# Antibody substitutions against a Lentisphaeria nucleotidyltransferase family protein

The target is a nucleotidyltransferase family protein from a Lentisphaeria bacterium, possibly a single domain of it.

Target sequence: MTQLDRLRLLKEDILRIVRKHNADKVYVFGSCARGEDTPESDVDLLVDFNQNASLFDQVYIQNEMHSLLECKVDVVSRRGLHPYIRRRVLAEAVEL

Starting antibody Fv, numbered sequentially along each chain: VH: EVQLVESGGGLIQPGGSLRLSCAASGLTFGDNIMSWVRQAPGKGLEWVSVIGQYGWSLYADSVKGRFTISRDNSKNTLYLQMNSLRAEDTAVYYCARSNRYLASWGQGTLVTVSS VL: DIQMTQSPSSLSASVGDRVTITCQASQDIYKHLNWYQQKPGKAPKLLIYDATSLQTGVPSRFSGSGSGTDFTFTISSLQPEDIATYYCQQNSEAPITFGQGTRLEIK

The predicted pose of the binder on its target:
Amino acid sequence: MTQLDRLRLLKEDILRIVRKHNADKVYVFGSCARGEDTPESDVDLLVDFNQNASLFDQVYIQNEMHSLLECKVDVVSRRGLHPYIRRRVLAEAVEL
Amino acid sequence: EVQLVESGGGLIQPGGSLRLSCAASGLTFGDNIMSWVRQAPGKGLEWVSVIGQYGWSLYADSVKGRFTISRDNSKNTLYLQMNSLRAEDTAVYYCARSNRYLASWGQGTLVTVSS
Amino acid sequence: DIQMTQSPSSLSASVGDRVTITCQASQDIYKHLNWYQQKPGKAPKLLIYDATSLQTGVPSRFSGSGSGTDFTFTISSLQPEDIATYYCQQNSEAPITFGQGTRLEIK
Repeated sequence: MTQLDRLRLLKEDILRIVRKHNADKVYVFGSCARGEDTPESDVDLLVDFNQNASLFDQVYIQNEMHSLLECKVDVVSRRGLHPYIRRRVLAEAVEL
Repeated sequence: EVQLVESGGGLIQPGGSLRLSCAASGLTFGDNIMSWVRQAPGKGLEWVSVIGQYGWSLYADSVKGRFTISRDNSKNTLYLQMNSLRAEDTAVYYCARSNRYLASWGQGTLVTVSS
Repeated sequence: DIQMTQSPSSLSASVGDRVTITCQASQDIYKHLNWYQQKPGKAPKLLIYDATSLQTGVPSRFSGSGSGTDFTFTISSLQPEDIATYYCQQNSEAPITFGQGTRLEIK
């Protein structure tokens, strides 16, 4: 079972977490989205935060995802994507 | 009721290392996001680092690669490992509970980096 | 990085005066702006969070307003114990940044 398959099985729990913290949608990018993940790979999540969100919404999502997924999770906001990598991340992102 | 007590400050030469501790009581430490904030003598406040409940952390650019924030939830203690210290790191270092804003602060510990 | 600019850098006022301090962010931070009081030799203390919300135990003479880039902190009737330096601080994005501080003295 790939990590992407595992994330899809946990979709409702993942969406509950992000919606609790001023966010609407979550996407998978990076090695998990490309099918190149290893047991040591981080789970890279792109999150669409609403206008009310702060830094701490991202921190809380990071913490709760770590608890749910029991692995390293890197949470990135759409607004926080560096312009240099934005197109690549958005092209590979898979919506949950 | 929440009490945060920093320790480990002192005088150190440039290039040296120092480890700060922050002992916490009156809270469920493991449920809290924690930060270090510093204040150079006669200057304003500068955020240094934040750590989440499970170790995810961020750093100010001025300390990245030199400082490491960590926590031991079983001891209700926050740490700051400071390596490659510079004169501009001279400051009072505060720990703070920072779940959404810096609501509870310790009284600080002074670090002086001088030849 | 988001720069926070406070005005004025210092001021003197009399007991009973209305005091206003402003804080400007270099970009839109919505309401993610907090105000702290630091008395000489003491740790900072949170007064106002999320631009307008009064922290528990803080006297009602303190207030905050604003959103976006322009924020105001007000003491409606200055008291002797309000001698302090006041800081604004944004937590909209990393790194967390503070204004340079406003030193308030009683005439």

All structures here are modeled, so every effect on binding is a prediction, not a measurement.

## Heavy- and light-chain loops along the target helix

In trial 1, with heavy-chain W to I at position 56 and light-chain S to L at position 92, predicted binding improves greatly relative to the starting design. The tryptophan lies against target V59 and Q62, whereas the isoleucine rests on Q62, N63 and H66 and hydrogen-bonds to N63 through its backbone. Heavy-chain G55 also bonds to target N63, suggesting that a smaller side chain lets the loop settle onto the helix. Light-chain L92 keeps the backbone bond to target L55 and reaches R79. Some polar contacts disappear, including the salt bridge from heavy-chain R100 to target D57. Both substitutions enter the running best.

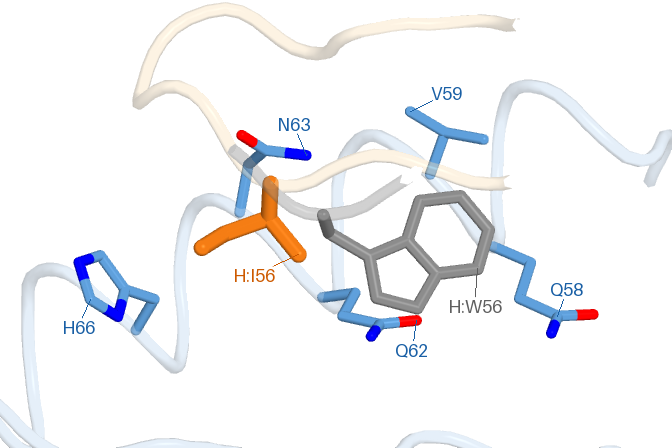
Heavy-chain W to I at position 56 near target V59, Q62, N63 and H66, with the old side chain gray, the new one orange and target residues blue. Throughout, dashed lines are the polar contacts of just the one model drawn; a bond that most other predictions lack is treated as absent in the text.

In trial 2, predicted affinity after heavy-chain S to E at position 98 and Y to T at position 101 stands below that of the running best. Position 98 still contacts target F56 and position 101 still grazes it. The contacts do not explain the decline, though a carboxylate beside an aromatic ring may be costly to bury.

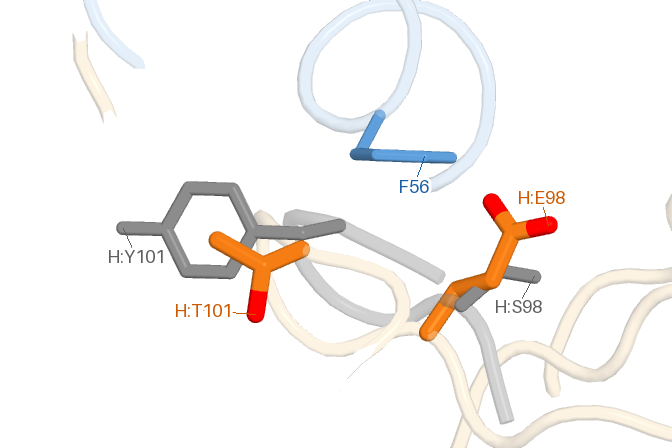
Heavy-chain S to E at position 98 and Y to T at position 101, with target F56.

Trial 3 modifies the binder through heavy-chain I to L at position 33 and light-chain N to D at position 91, and its predicted affinity rises. Both positions keep their partners: target F56, V59 and Y60 for the first, and F56 and the L55 backbone for the second. Heavy-chain L58 gains contact with target V59, while heavy-chain I56 leaves Q62. A subtly better hydrophobic fit is plausible, and both substitutions are carried forward.

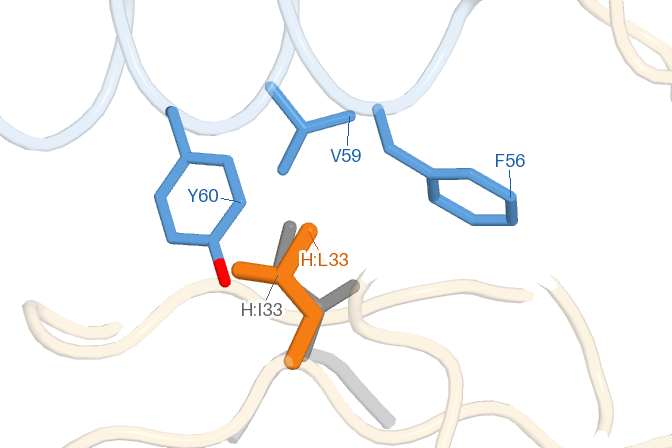
Heavy-chain I to L at position 33, with target F56, V59 and Y60.

In trial 4, heavy-chain L to D at position 58, together with light-chain H to L at position 32, D to H at position 91 and L to F at position 92, makes predicted binding weaker. Heavy-chain D58 loses target V59. Light-chain L32 cannot reproduce the histidine's hydrogen bonds to the backbone of target Q51 and A53. Light-chain H91 trades target F56 for S54, and F92 trades its L55 backbone bond for contact with R79. Any of these losses could contribute.

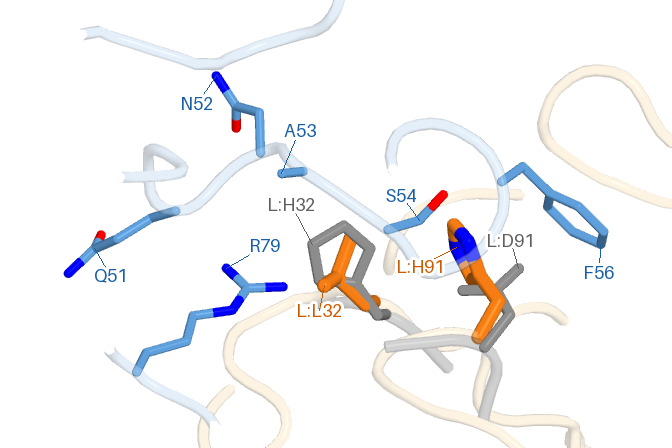
Light-chain H to L at position 32 and D to H at position 91, with target Q51 to S54, F56 and R79.

## The heavy-chain face over target F56 to N63

In trial 5, with heavy-chain Q to L at position 53, L to F at position 58 and L to I at position 102, plus light-chain L to V at position 33, predicted binding improves on the running best. Heavy-chain L53 stays on target Y60 and adds a backbone bond to N63. Heavy-chain F58 spans target Q58, V59 and Q62, where leucine reaches only V59. Heavy-chain I102 merely brushes target F56, light-chain V33 makes no stable contact, and heavy-chain V50 now meets F56. Broader nonpolar coverage of the helix probably helps, and all four substitutions are kept.

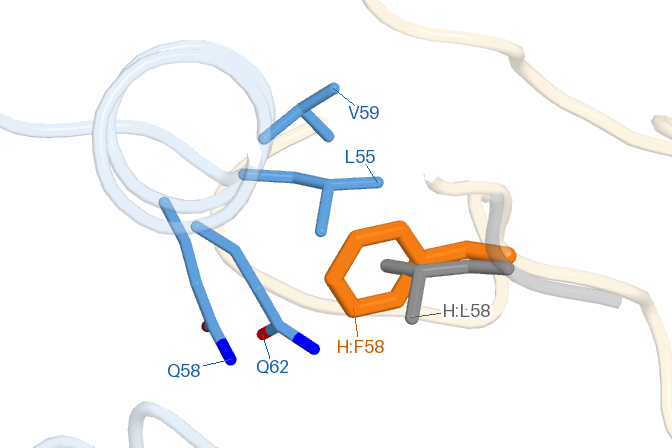
Heavy-chain L to F at position 58, with target L55, Q58, V59 and Q62.

In trial 6, predicted affinity after heavy-chain Y to R at position 54, S to K at position 98 and N to R at position 99, plus light-chain D to G at position 91, stands far below that of the running best. The variant has no reliable modeled pose. It removes a ring from target N63, E64 and S67 and introduces long, charged side chains near F56, either of which could be disruptive.

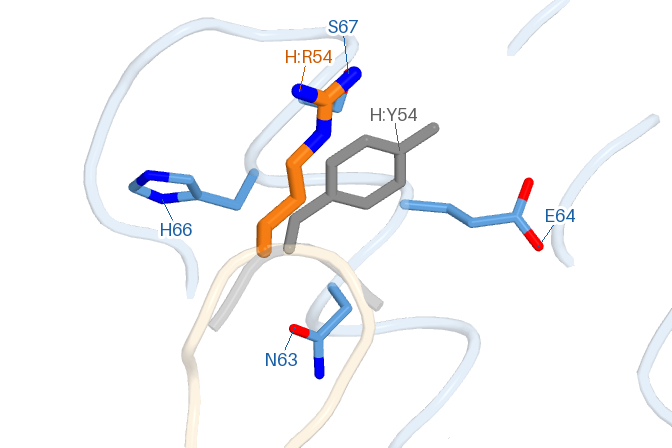
Heavy-chain Y to R at position 54, with target N63, E64, H66 and S67.

Trial 7 alters the heavy chain through L to M at position 33 and G to E at position 52, and predicted affinity falls sharply. The complex cannot be modeled with confidence. Heavy-chain G52 sits just against target V59 and N63, so glutamate may lack room, although methionine could also disturb the packing on F56, V59 and Y60.

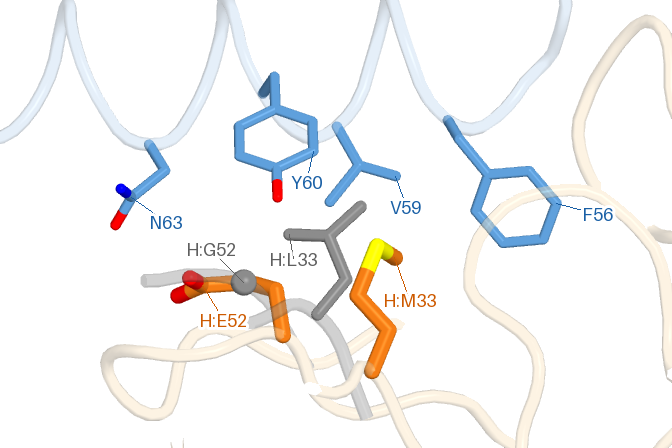
Heavy-chain L to M at position 33 and G to E at position 52, with target F56, V59, Y60 and N63.

In trial 8, heavy-chain S to R at position 35 with N to Q at position 99 makes predicted binding much weaker. Arginine presses on target F56, which serine only skims, while position 99 remains marginal to F56 and Y60. Heavy-chain V50 loses target F56 and heavy-chain F58 loses Q58, consistent with a bulky charge crowding a hydrophobic site.

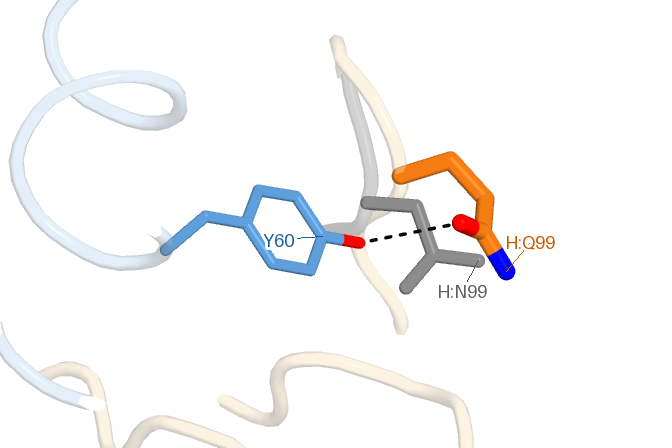
Heavy-chain N to Q at position 99, with target Y60.

In trial 9, with heavy-chain L to V at position 33 and F to I at position 58, predicted binding is essentially unchanged relative to the running best, which is retained. Valine keeps only target Y60, and isoleucine sits loosely by L55, Q58 and V59. New contacts may compensate: heavy-chain V50 meets target V59, and the heavy-chain N99 backbone bonds to Y60.

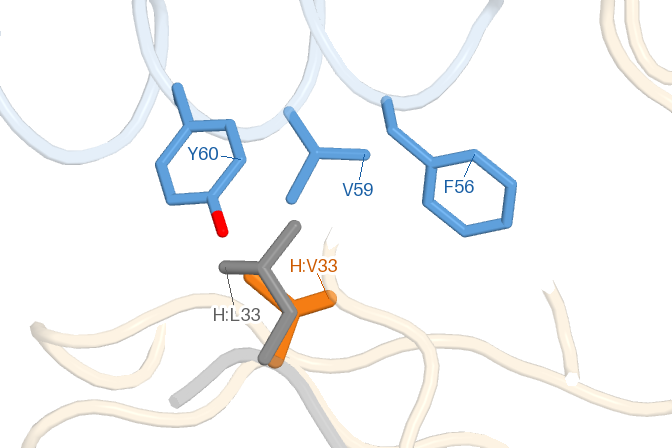
Heavy-chain L to V at position 33, with target F56, V59 and Y60.

In trial 10, predicted affinity after heavy-chain L to V at position 33 and I to F at position 56 stands far below that of the running best. Valine here keeps all of leucine's partners. Phenylalanine retains target Q62 but loses N63 and H66, and heavy-chain positions 54 and 56 lose their backbone bonds to N63. Since valine is tolerated in trial 9, the ring is the likelier cause, echoing the starting tryptophan.

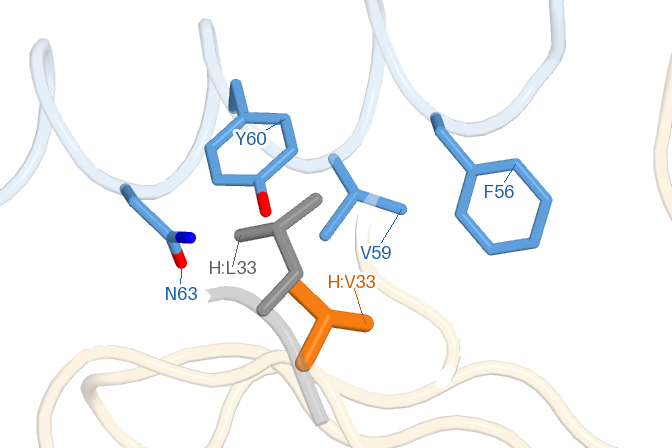
Heavy-chain L to V at position 33, with target F56, V59, Y60 and N63.

## The rim near target D57 and R79

Trial 11 changes the heavy chain through G to S at position 30 and R to K at position 100, and predicted affinity holds about steady. Position 30 has no stable target contact either way. In the running best, heavy-chain R100 again forms a salt bridge with target D57, whereas lysine only grazes F56. The bridge therefore appears dispensable, but neither substitution is adopted.

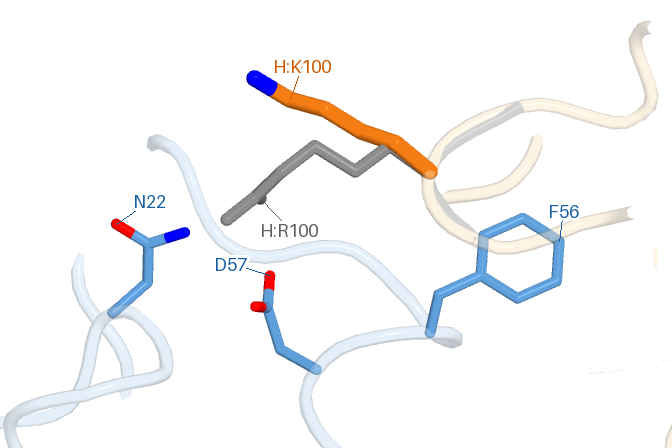
Heavy-chain R to K at position 100, with target N22, F56 and D57.

In trial 12, heavy-chain R to D at position 100 with light-chain L to Y at position 92 makes predicted binding weaker. Aspartate loses the salt bridge and may be repelled by target D57. Tyrosine engages target R79 through packing and a backbone hydrogen bond but gives up the L55 backbone bond, as phenylalanine does in trial 4.

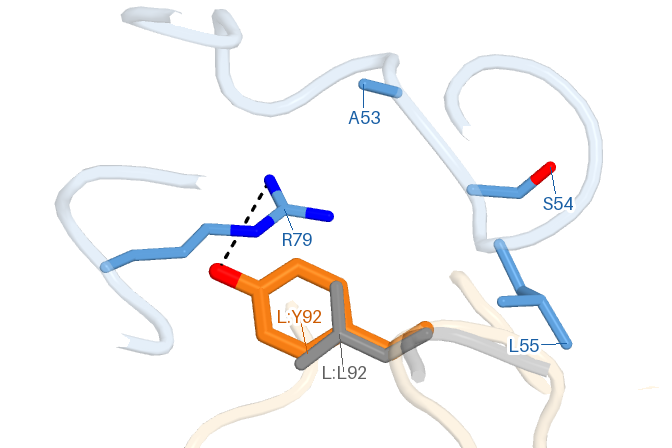
Light-chain L to Y at position 92, with target A53, S54, L55 and R79.

## CDR-H2 and its neighbors around target N63

In trial 13, with heavy-chain Y to F at position 54, G to A at position 55 and S to F at position 98, plus light-chain Y to L at position 30, predicted binding is greatly weakened relative to the running best. No trustworthy pose emerges. Alanine may strain the turn that bonds to target N63, and phenylalanine at position 98 may crowd F56. The tyrosines against target Q51 and N63 are also replaced, so the cause is unresolved.

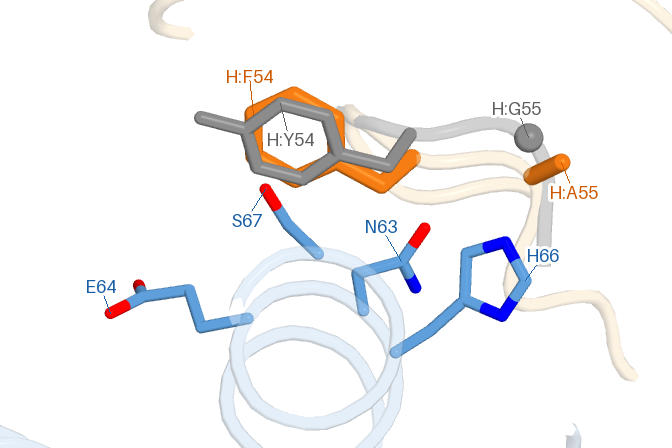
Heavy-chain Y to F at position 54 and G to A at position 55, overlaid on the earlier design's pose, with target N63, E64, H66 and S67.

In trial 14, predicted affinity after heavy-chain L to S at position 53 and I to T at position 56 stands below that of the running best. Both new side chains hydrogen-bond to target N63, but serine loses Y60 and threonine loses H66. These polar bonds apparently do not repay the lost packing.

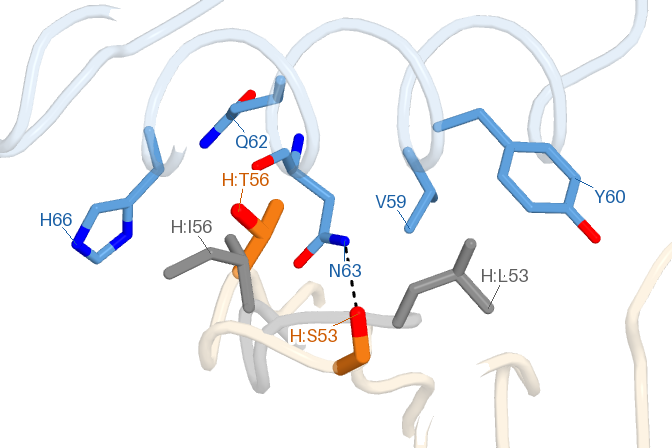
Heavy-chain L to S at position 53 and I to T at position 56, with target V59, Y60, Q62, N63 and H66.

Trial 15 modifies the binder through heavy-chain Y to T at position 54 and light-chain L to Q at position 92, and predicted affinity falls steeply. Threonine adds hydrogen bonds to target N63 but no longer covers E64 or S67. Glutamine keeps the target L55 backbone bond and contacts R79, while light-chain H32 loses S54. The missing ring is a plausible cause, though it is not tested alone.

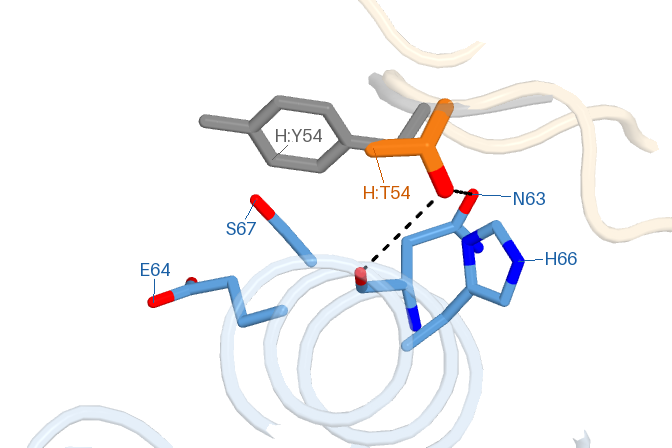
Heavy-chain Y to T at position 54, with target N63, E64, H66 and S67.

In trial 16, heavy-chain L to E at position 33, G to A at position 52, I to L at position 56 and R to L at position 100 together make predicted binding far weaker. The model yields no dependable pose. Glutamate would place a charge against target F56, V59 and Y60, and the other substitutions could crowd the loop at N63 and would remove the D57 salt bridge.

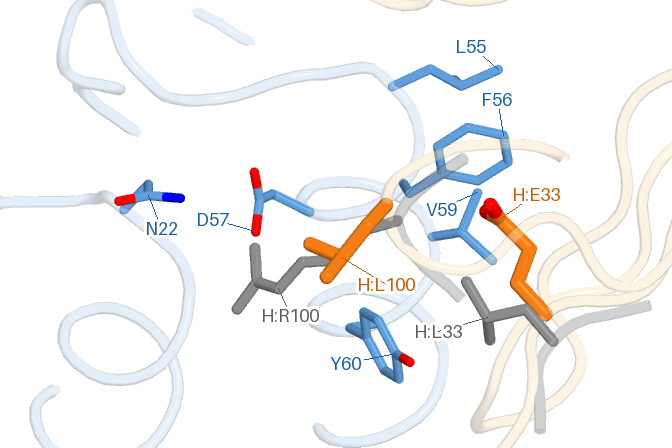
Heavy-chain L to E at position 33 and R to L at position 100, overlaid on the earlier design's pose, with target L55, F56, D57, V59 and Y60.

## The interface as a whole

The best design is that of trial 5, which also carries the substitutions of trials 1 and 3. It has a confidently modeled interface and is predicted to bind far better than the starting design.

Final sequence: VH: EVQLVESGGGLIQPGGSLRLSCAASGLTFGDNLMSWVRQAPGKGLEWVSVIGLYGISFYADSVKGRFTISRDNSKNTLYLQMNSLRAEDTAVYYCARSNRYIASWGQGTLVTVSS VL: DIQMTQSPSSLSASVGDRVTITCQASQDIYKHVNWYQQKPGKAPKLLIYDATSLQTGVPSRFSGSGSGTDFTFTISSLQPEDIATYYCQQDLEAPITFGQGTRLEIK

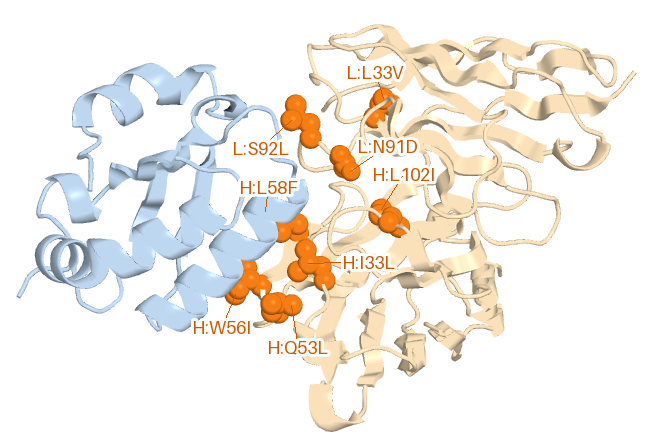
The final complex, with the target pale blue, the binder pale orange and side chains that differ from the start as orange spheres.

The predictions favor nonpolar coverage of target L55, F56, V59 and Y60. Heavy-chain L33, V50, L53 and F58 and light-chain A94 and I96 provide it, with some latitude for other hydrophobic residues at heavy-chain positions 33 and 58. Around target N63, they favor backbone hydrogen bonds from heavy-chain positions 53 to 56, with tyrosine at 54, glycine at 52 and 55, and isoleucine at 56. On the light chain, they favor H32 bonding to the backbone of target Q51 and A53, and D91 and L92 pairing with the backbone of L55.

Because every trial combines substitutions, individual preferences remain inferences. The predictions argue against bulky or charged residues at heavy-chain positions 35 and 98 beside target F56, and against rings at heavy-chain position 56 or light-chain position 92. They also disfavor trading packing near target N63 for small polar side chains. The salt bridge to target D57 looks optional, but an acidic residue facing it is probably best avoided.